Tuning a nanobody against desulfoferrodoxin

The starting design is a 122-residue nanobody that rests its three binding loops, the CDRs, against a patch of strands and adjoining loops on desulfoferrodoxin from Oscillospiraceae. Nothing here has been measured in a lab: the structures and all effects on binding are computed predictions.

Target sequence: MRQTKESLQFLTSDQCPGFAIVPWGLDAPLMCCGQQLQKLVPGQVDAAVEKHQPVVLRQDDTVTVEVGQNHHPMGEEHLIDWVFLQTDCGGHYHLLTAQSQPVCQFVLAPGESPVAVYAHCNLHGLWRQDI

Starting nanobody: QVQLQESGGGLVQAGGSLRLSCAASGRTFRILSMGWFRQAPGKEREFVAAVYRITGYTYNADSVKGRFTISRDNAKNTVSLQMNSLKPEDTAVYYCAATRNPTHPEENYDYWGQGTQVTVSS

Folding the sequences together gives this model.
Amino acid sequence: MRQTKESLQFLTSDQCPGFAIVPWGLDAPLMCCGQQLQKLVPGQVDAAVEKHQPVVLRQDDTVTVEVGQNHHPMGEEHLIDWVFLQTDCGGHYHLLTAQSQPVCQFVLAPGESPVAVYAHCNLHGLWRQDI
Amino acid sequence: QVQLQESGGGLVQAGGSLRLSCAASGRTFRILSMGWFRQAPGKEREFVAAVYRITGYTYNADSVKGRFTISRDNAKNTVSLQMNSLKPEDTAVYYCAATRNPTHPEENYDYWGQGTQVTVSS
Repeated sequence: MRQTKESLQFLTSDQCPGFAIVPWGLDAPLMCCGQQLQKLVPGQVDAAVEKHQPVVLRQDDTVTVEVGQNHHPMGEEHLIDWVFLQTDCGGHYHLLTAQSQPVCQFVLAPGESPVAVYAHCNLHGLWRQDI
Repeated sequence: QVQLQESGGGLVQAGGSLRLSCAASGRTFRILSMGWFRQAPGKEREFVAAVYRITGYTYNADSVKGRFTISRDNAKNTVSLQMNSLKPEDTAVYYCAATRNPTHPEENYDYWGQGTQVTVSS
């Protein structure tokens, strides 16, 4: 039975450093290397909210994100490595590196409405800000 | 699009203070960060400080950390640089700059002011 309450998921593996985006629910687990991919849960990791909670502003067709109120450090071993904007008709992602600041902007198509912003820390997991 | 106008430069003795101001006008709603750069004669332009629009988070170059303070007034679309404990090596033309999409804090600035001279005498 497909769950209708939570369609968007981010999955990881402890066997490799990548992640998967699942736009809507699956009836069965996804497997990698004989192991089930694990769902990232926003706010599950106990870490500094002021550095991880995305700060989001929409003006016209532009959504601006800074992670967080105090900018998260950006280094090879500890960084915000991606940001995802969920909209009413899809999503946008933005990859970040150690040479980046923890900020980005997204441009919405006509009629596209933002829903939530997710930010991922490679050490402290997934964080979400509803819009 | 966006115009930037600096003010507040001048001559000051070492150990003194100056406050620079930069007014932004035009389509400023997509500006993510505003900041200051400086260029001394015969040297490359270098980053001084920046402030981010929605959080107010600031970044300062090591050479000015503890002496310079950048601040932003979002209602007036202005950015200020308070420069204390000035040294002769701070002598430069100071430029206000703004960006919509900074890949790096010291790069990809889209808009620049004309510059204001700061001269620190020994």

Residues are numbered sequentially along each chain, without an antibody numbering scheme. CDR2 supplies much of the interface. Its Y52 lies against target E66, H71 and V103, R53 hydrogen-bonds to target Q59, I54 and T55 hold target V55 and E66, and Y57 covers target N70 and H71. In CDR1, R30 forms a salt bridge with target D61. In CDR3, P102 and P105 touch target V103 and Q101 respectively. Each variant is built on, and compared with, the best design so far, the incumbent.

The first mutation, Y52W, is predicted to impair binding severely. Tryptophan puts a larger ring system where tyrosine meets target E66, H71 and V103. Crowding is possible, but the variant has no reliable bound structure in which to check.

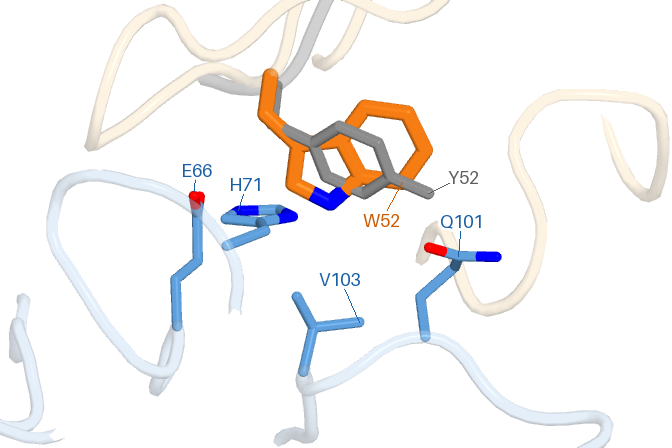
Y52W beside target E66, H71, Q101 and V103, with the old side chain gray, the new one orange and target residues blue. In every panel, a dashed line is a polar contact in that particular model; the text follows the consensus of the predictions, so the two can differ.

T55R with R100N is expected to hurt badly. Binder T55 fits against target V55, E66 and Q69 and hydrogen-bonds to E66, whereas binder R100 only grazes target Q105. The new contacts are uncertain, and although losing the compact threonine seems the likelier cause, the mutations cannot be separated.

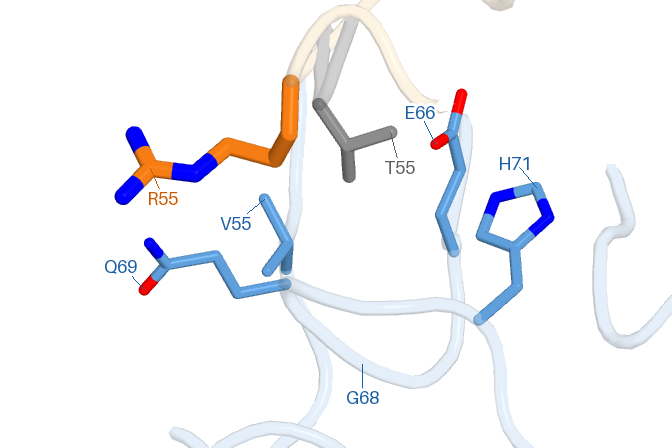
T55R with target V55, E66, G68, Q69 and H71.

P105A, on its own, is predicted to impair binding sharply. The proline leans on target Q101, and with alanine the nanobody cannot be placed with confidence. Proline restricts the backbone, so it may also help to shape CDR3.

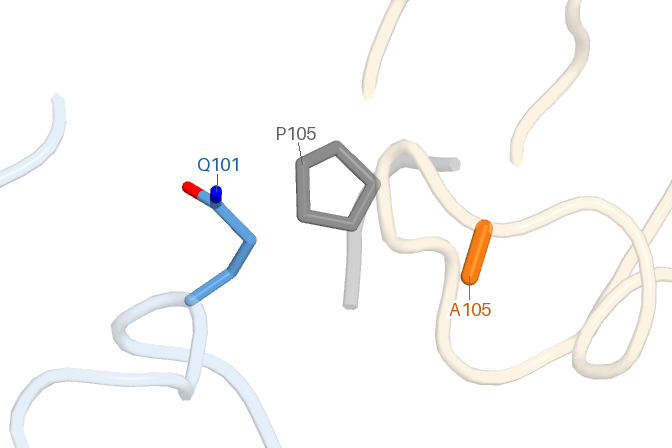
P105A near target Q101, laid onto the earlier design's pose.

Next is Y52H, which is expected to hurt a great deal. Histidine is smaller and more polar than tyrosine and may cover target H71 and V103 less well, though no trustworthy pose emerges to confirm it. The starting design remains the incumbent.

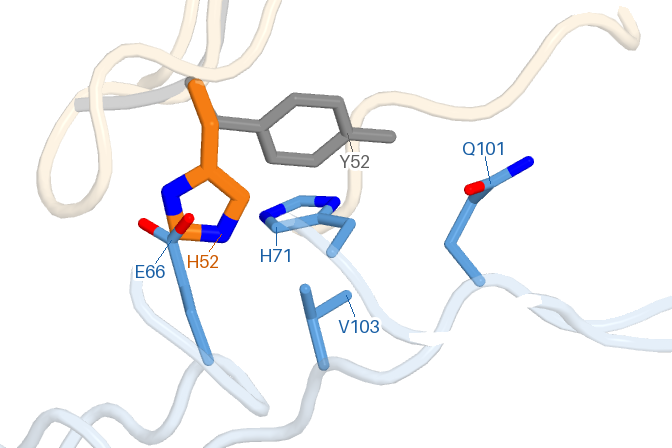
Y52H laid onto the earlier design's pose, with target E66, H71, Q101 and V103.

Together, F29S and R100K are predicted to improve binding. The phenylalanine hardly reaches target Q59, while serine settles against it and gains a backbone hydrogen bond to target Q105. Lysine gives up the arginine's faint touch on Q105 and finds no lasting partner. The contacts suggest that binder position 29 matters more, but neither mutation is tested alone. Both are carried forward.

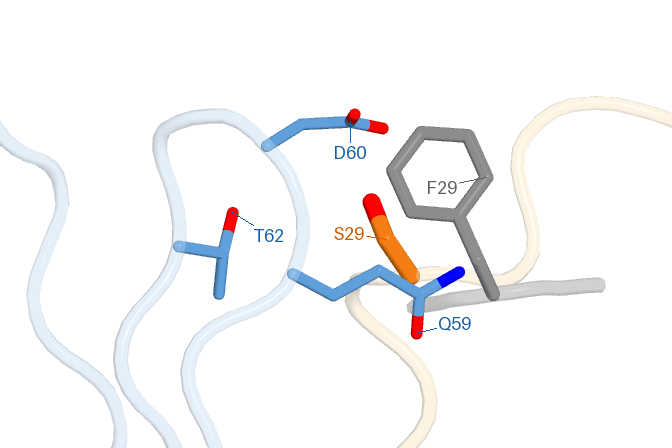
F29S with target Q59, D60 and T62.

I54V is expected to help. Valine, a carbon shorter, drops the contact with target V56 but keeps V55, L57, T64 and E66, including the backbone hydrogen bond to E66. Over in CDR3, binder T103 gains a backbone hydrogen bond to target Q101, so the smaller side chain may let the whole nanobody seat more comfortably. This variant becomes the incumbent.

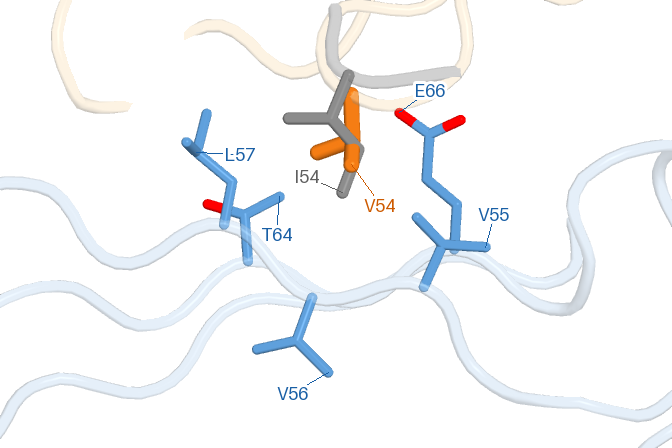
I54V among target V55, V56, L57, T64 and E66.

The combination of Y52E, Y59T and P102S is predicted to impair binding greatly. Glutamate keeps the contact with target H71 but loses Q101 and V103, and it brings a negative charge close to target E66, where repulsion is likely. Binder positions 59 and 102 both lose their hydrogen bonds to target Q101. Any of these changes could contribute.

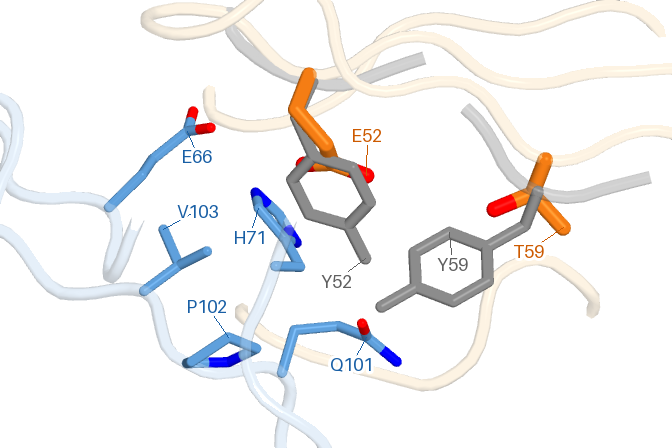
Y52E and Y59T with target E66, H71, Q101, P102 and V103.

A variant carrying Y52N, Y57L and H104F is expected to hurt severely. It removes both tyrosine rings that lie against target H71, along with a histidine that only brushes target Q99 and Q101. Lost aromatic packing is a reasonable guess, but the modelled complex is too uncertain to show what the replacements do.

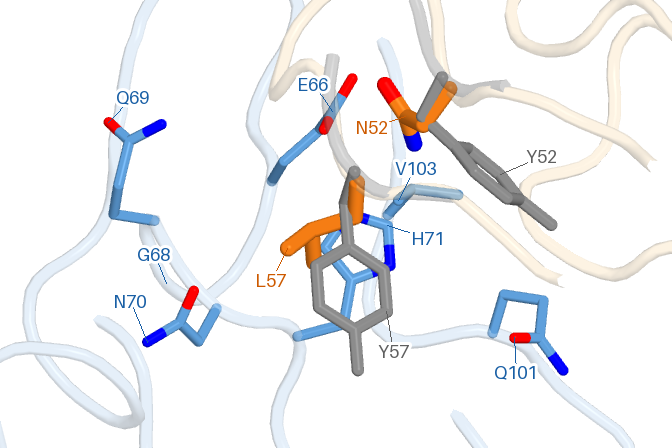
Y52N and Y57L laid onto the earlier design's pose, near target E66, N70, H71 and V103.

L32Y, V54T and Y57G, made together, are predicted to impair binding by a wide margin. Some of the new contacts look attractive: Y32 spreads beyond target Q105 to T64, V103 and C104, and T54 adds a hydrogen bond to target E66. Glycine, however, abandons target N70 and H71. Binder Y52 also leaves target V103, and binder Y59 loses its hydrogen bond to target Q101. Gains in one place apparently fail to repay the losses elsewhere.

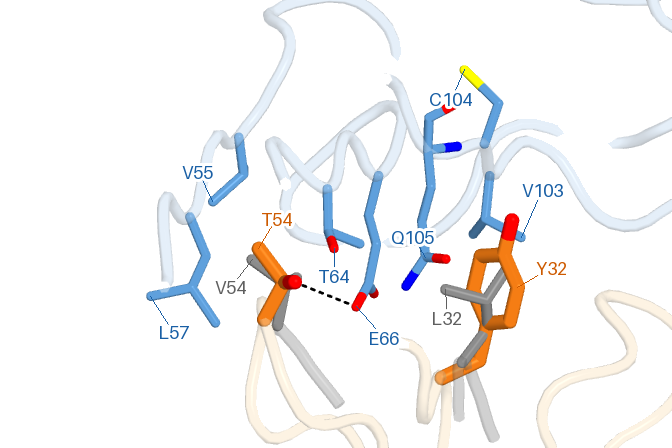
V54T and L32Y with target V55, L57, T64, E66, V103, C104 and Q105.

Pairing R30Q with Y52W is expected to leave binding about the same. By now binder R30 only skims the target, as does its replacement. Tryptophan keeps the tyrosine's contacts with target H71, Q101 and V103, while binder T103 loses its hydrogen bond to Q101. Y52W fares very poorly in the starting design, so tolerance for the big ring seems to depend on the other residues present. Neither mutation is kept.

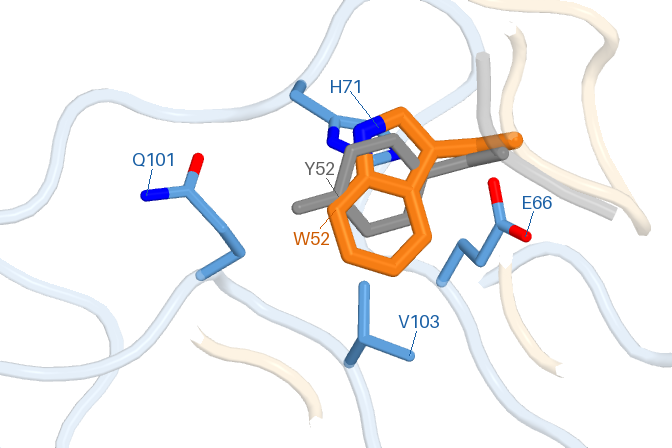
Y52W with target E66, H71, Q101 and V103.

With P102L, predicted binding is essentially unchanged. Leucine preserves the backbone pairing with target Q101 and the contact with V103, and it reaches target H94. It no longer nestles against Q101, though, and binder T103 loses its hydrogen bond there. The trade looks even, and the incumbent stays.

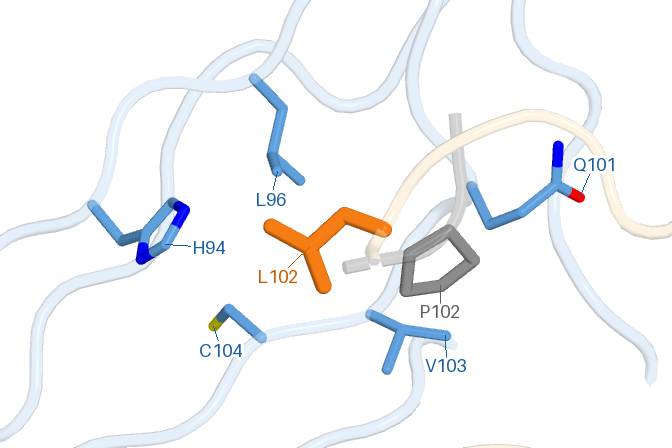
P102L with target H94, L96, Q101, V103 and C104.

R53G plus V54I is expected to hurt. The arginine lies along target L57 and hydrogen-bonds to Q59, and glycine has no side chain to do either job. Isoleucine reverses an earlier gain, and here it lacks the valine's contact with target V55 and backbone hydrogen bond to E66. Binder S29 and T103 lose their backbone hydrogen bonds too, suggesting that the disturbance spreads beyond CDR2.

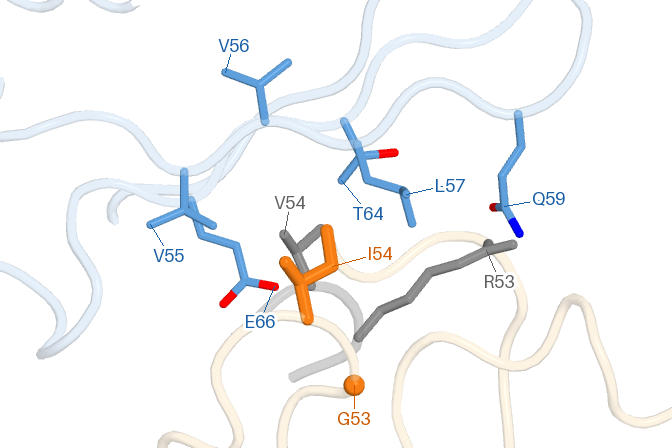
V54I and R53G with target V55, V56, L57, Q59, T64 and E66.

Combining Y52L, T103Q and H104T is predicted to impair binding heavily. Leucine touches target E66 and H71 but misses Q101 and V103, which the tyrosine reaches. The new CDR3 residues make the same contacts as the old ones, although binder P105 comes away from target Q101. Suspicion therefore falls on the missing ring, without proof.

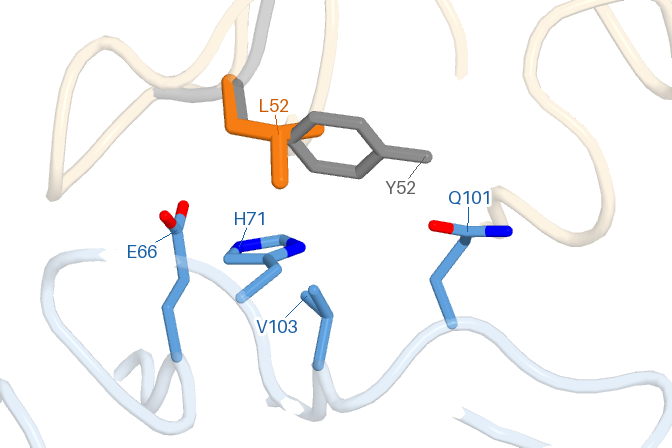
Y52L with target E66, H71, Q101 and V103.

S29N, Y52F and R53Y are together predicted to improve binding greatly. Phenylalanine, which is tyrosine without the hydroxyl, keeps target H71, Q101 and V103 and adds contact with E66. Y53 retains the arginine's hydrogen bond to target Q59 while lying against both L57 and Q59, and N29 preserves the backbone hydrogen bond to target Q105. Elsewhere, binder L32 reaches target C104 and binder H104 pairs backbones with target Q99, while binder P105 leaves target Q101. Better-fitting rings are a plausible explanation, but the credit belongs to the set, and all three mutations enter the incumbent.

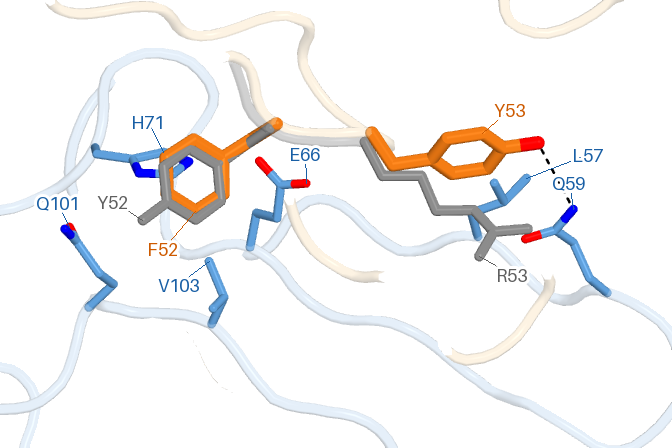
Y52F and R53Y with target L57, Q59, E66, H71, Q101 and V103.

Y53H alongside T55F is expected to hurt badly. Histidine loses target L57 and scarcely meets Q59. F55 keeps only target V55, giving up the threonine's hydrogen bonds to E66 and Q69, and binder F52 also slips off E66. As with T55R, a bulky residue seems a poor substitute for a small one whose hydroxyl can engage a carboxylate, though neither substitution is tested alone.

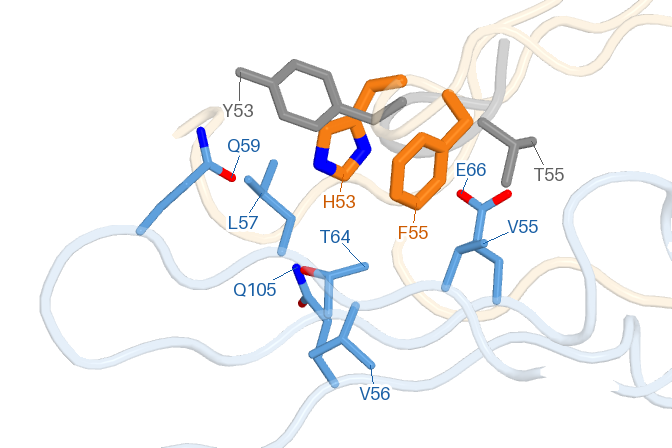
T55F and Y53H near target V55, L57, Q59, T64 and E66.

N29R, R30Y and Y53F are jointly expected to make little difference. R29 gains a salt bridge with target D61, and both it and Y30 rest on target T62. F53 still covers target L57 and Q59, but without a hydroxyl it loses the hydrogen bond. The gains and the loss may cancel, or each may be minor. The incumbent is retained.

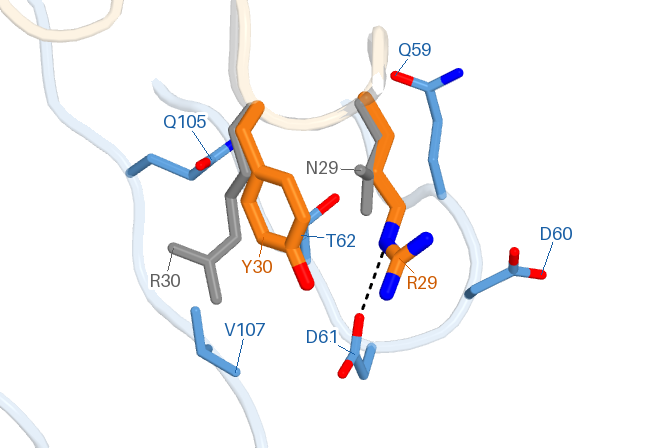
N29R and R30Y with target Q59, D60, D61, T62, Q105 and V107.

The best design overall differs from the start by F29N, Y52F, R53Y, I54V and R100K. It is predicted to bind far better than the starting nanobody, and its interface is modelled with confidence.

Final nanobody: QVQLQESGGGLVQAGGSLRLSCAASGRTNRILSMGWFRQAPGKEREFVAAVFYVTGYTYNADSVKGRFTISRDNAKNTVSLQMNSLKPEDTAVYYCAATKNPTHPEENYDYWGQGTQVTVSS

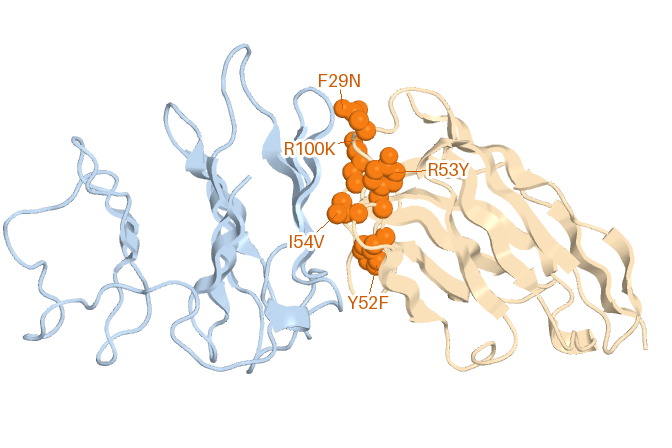
The final complex, with the target pale blue, the binder pale orange and side chains that differ from the start as orange spheres.

For this target, the predictions favor an interface carried by CDR2. Binder position 52 does best with a six-membered aromatic ring spanning target H71 and V103, with phenylalanine in the best design. Position 53 suits tyrosine or phenylalanine over target L57 and Q59. At 54, valine is preferred to isoleucine against target V55, L57 and T64. Threonine at 55 supplies hydrogen bonds to target E66 and Q69, tyrosine at 57 covers target N70 and H71, and tyrosine at 59 hydrogen-bonds to target Q101. Several of these preferences rest on mutations made in groups.

The other loops contribute largely through backbone hydrogen bonds, from binder position 29 to target Q105 and from binder positions 102 to 104 to target Q101 and Q99. Positions 29, 30 and 102 accept some variety, while the proline at binder position 105 looks worth keeping. The predictions argue against a negative charge beside target E66, histidine or a nonaromatic residue at binder position 52, bulk at 55, and glycine at 53 or 57.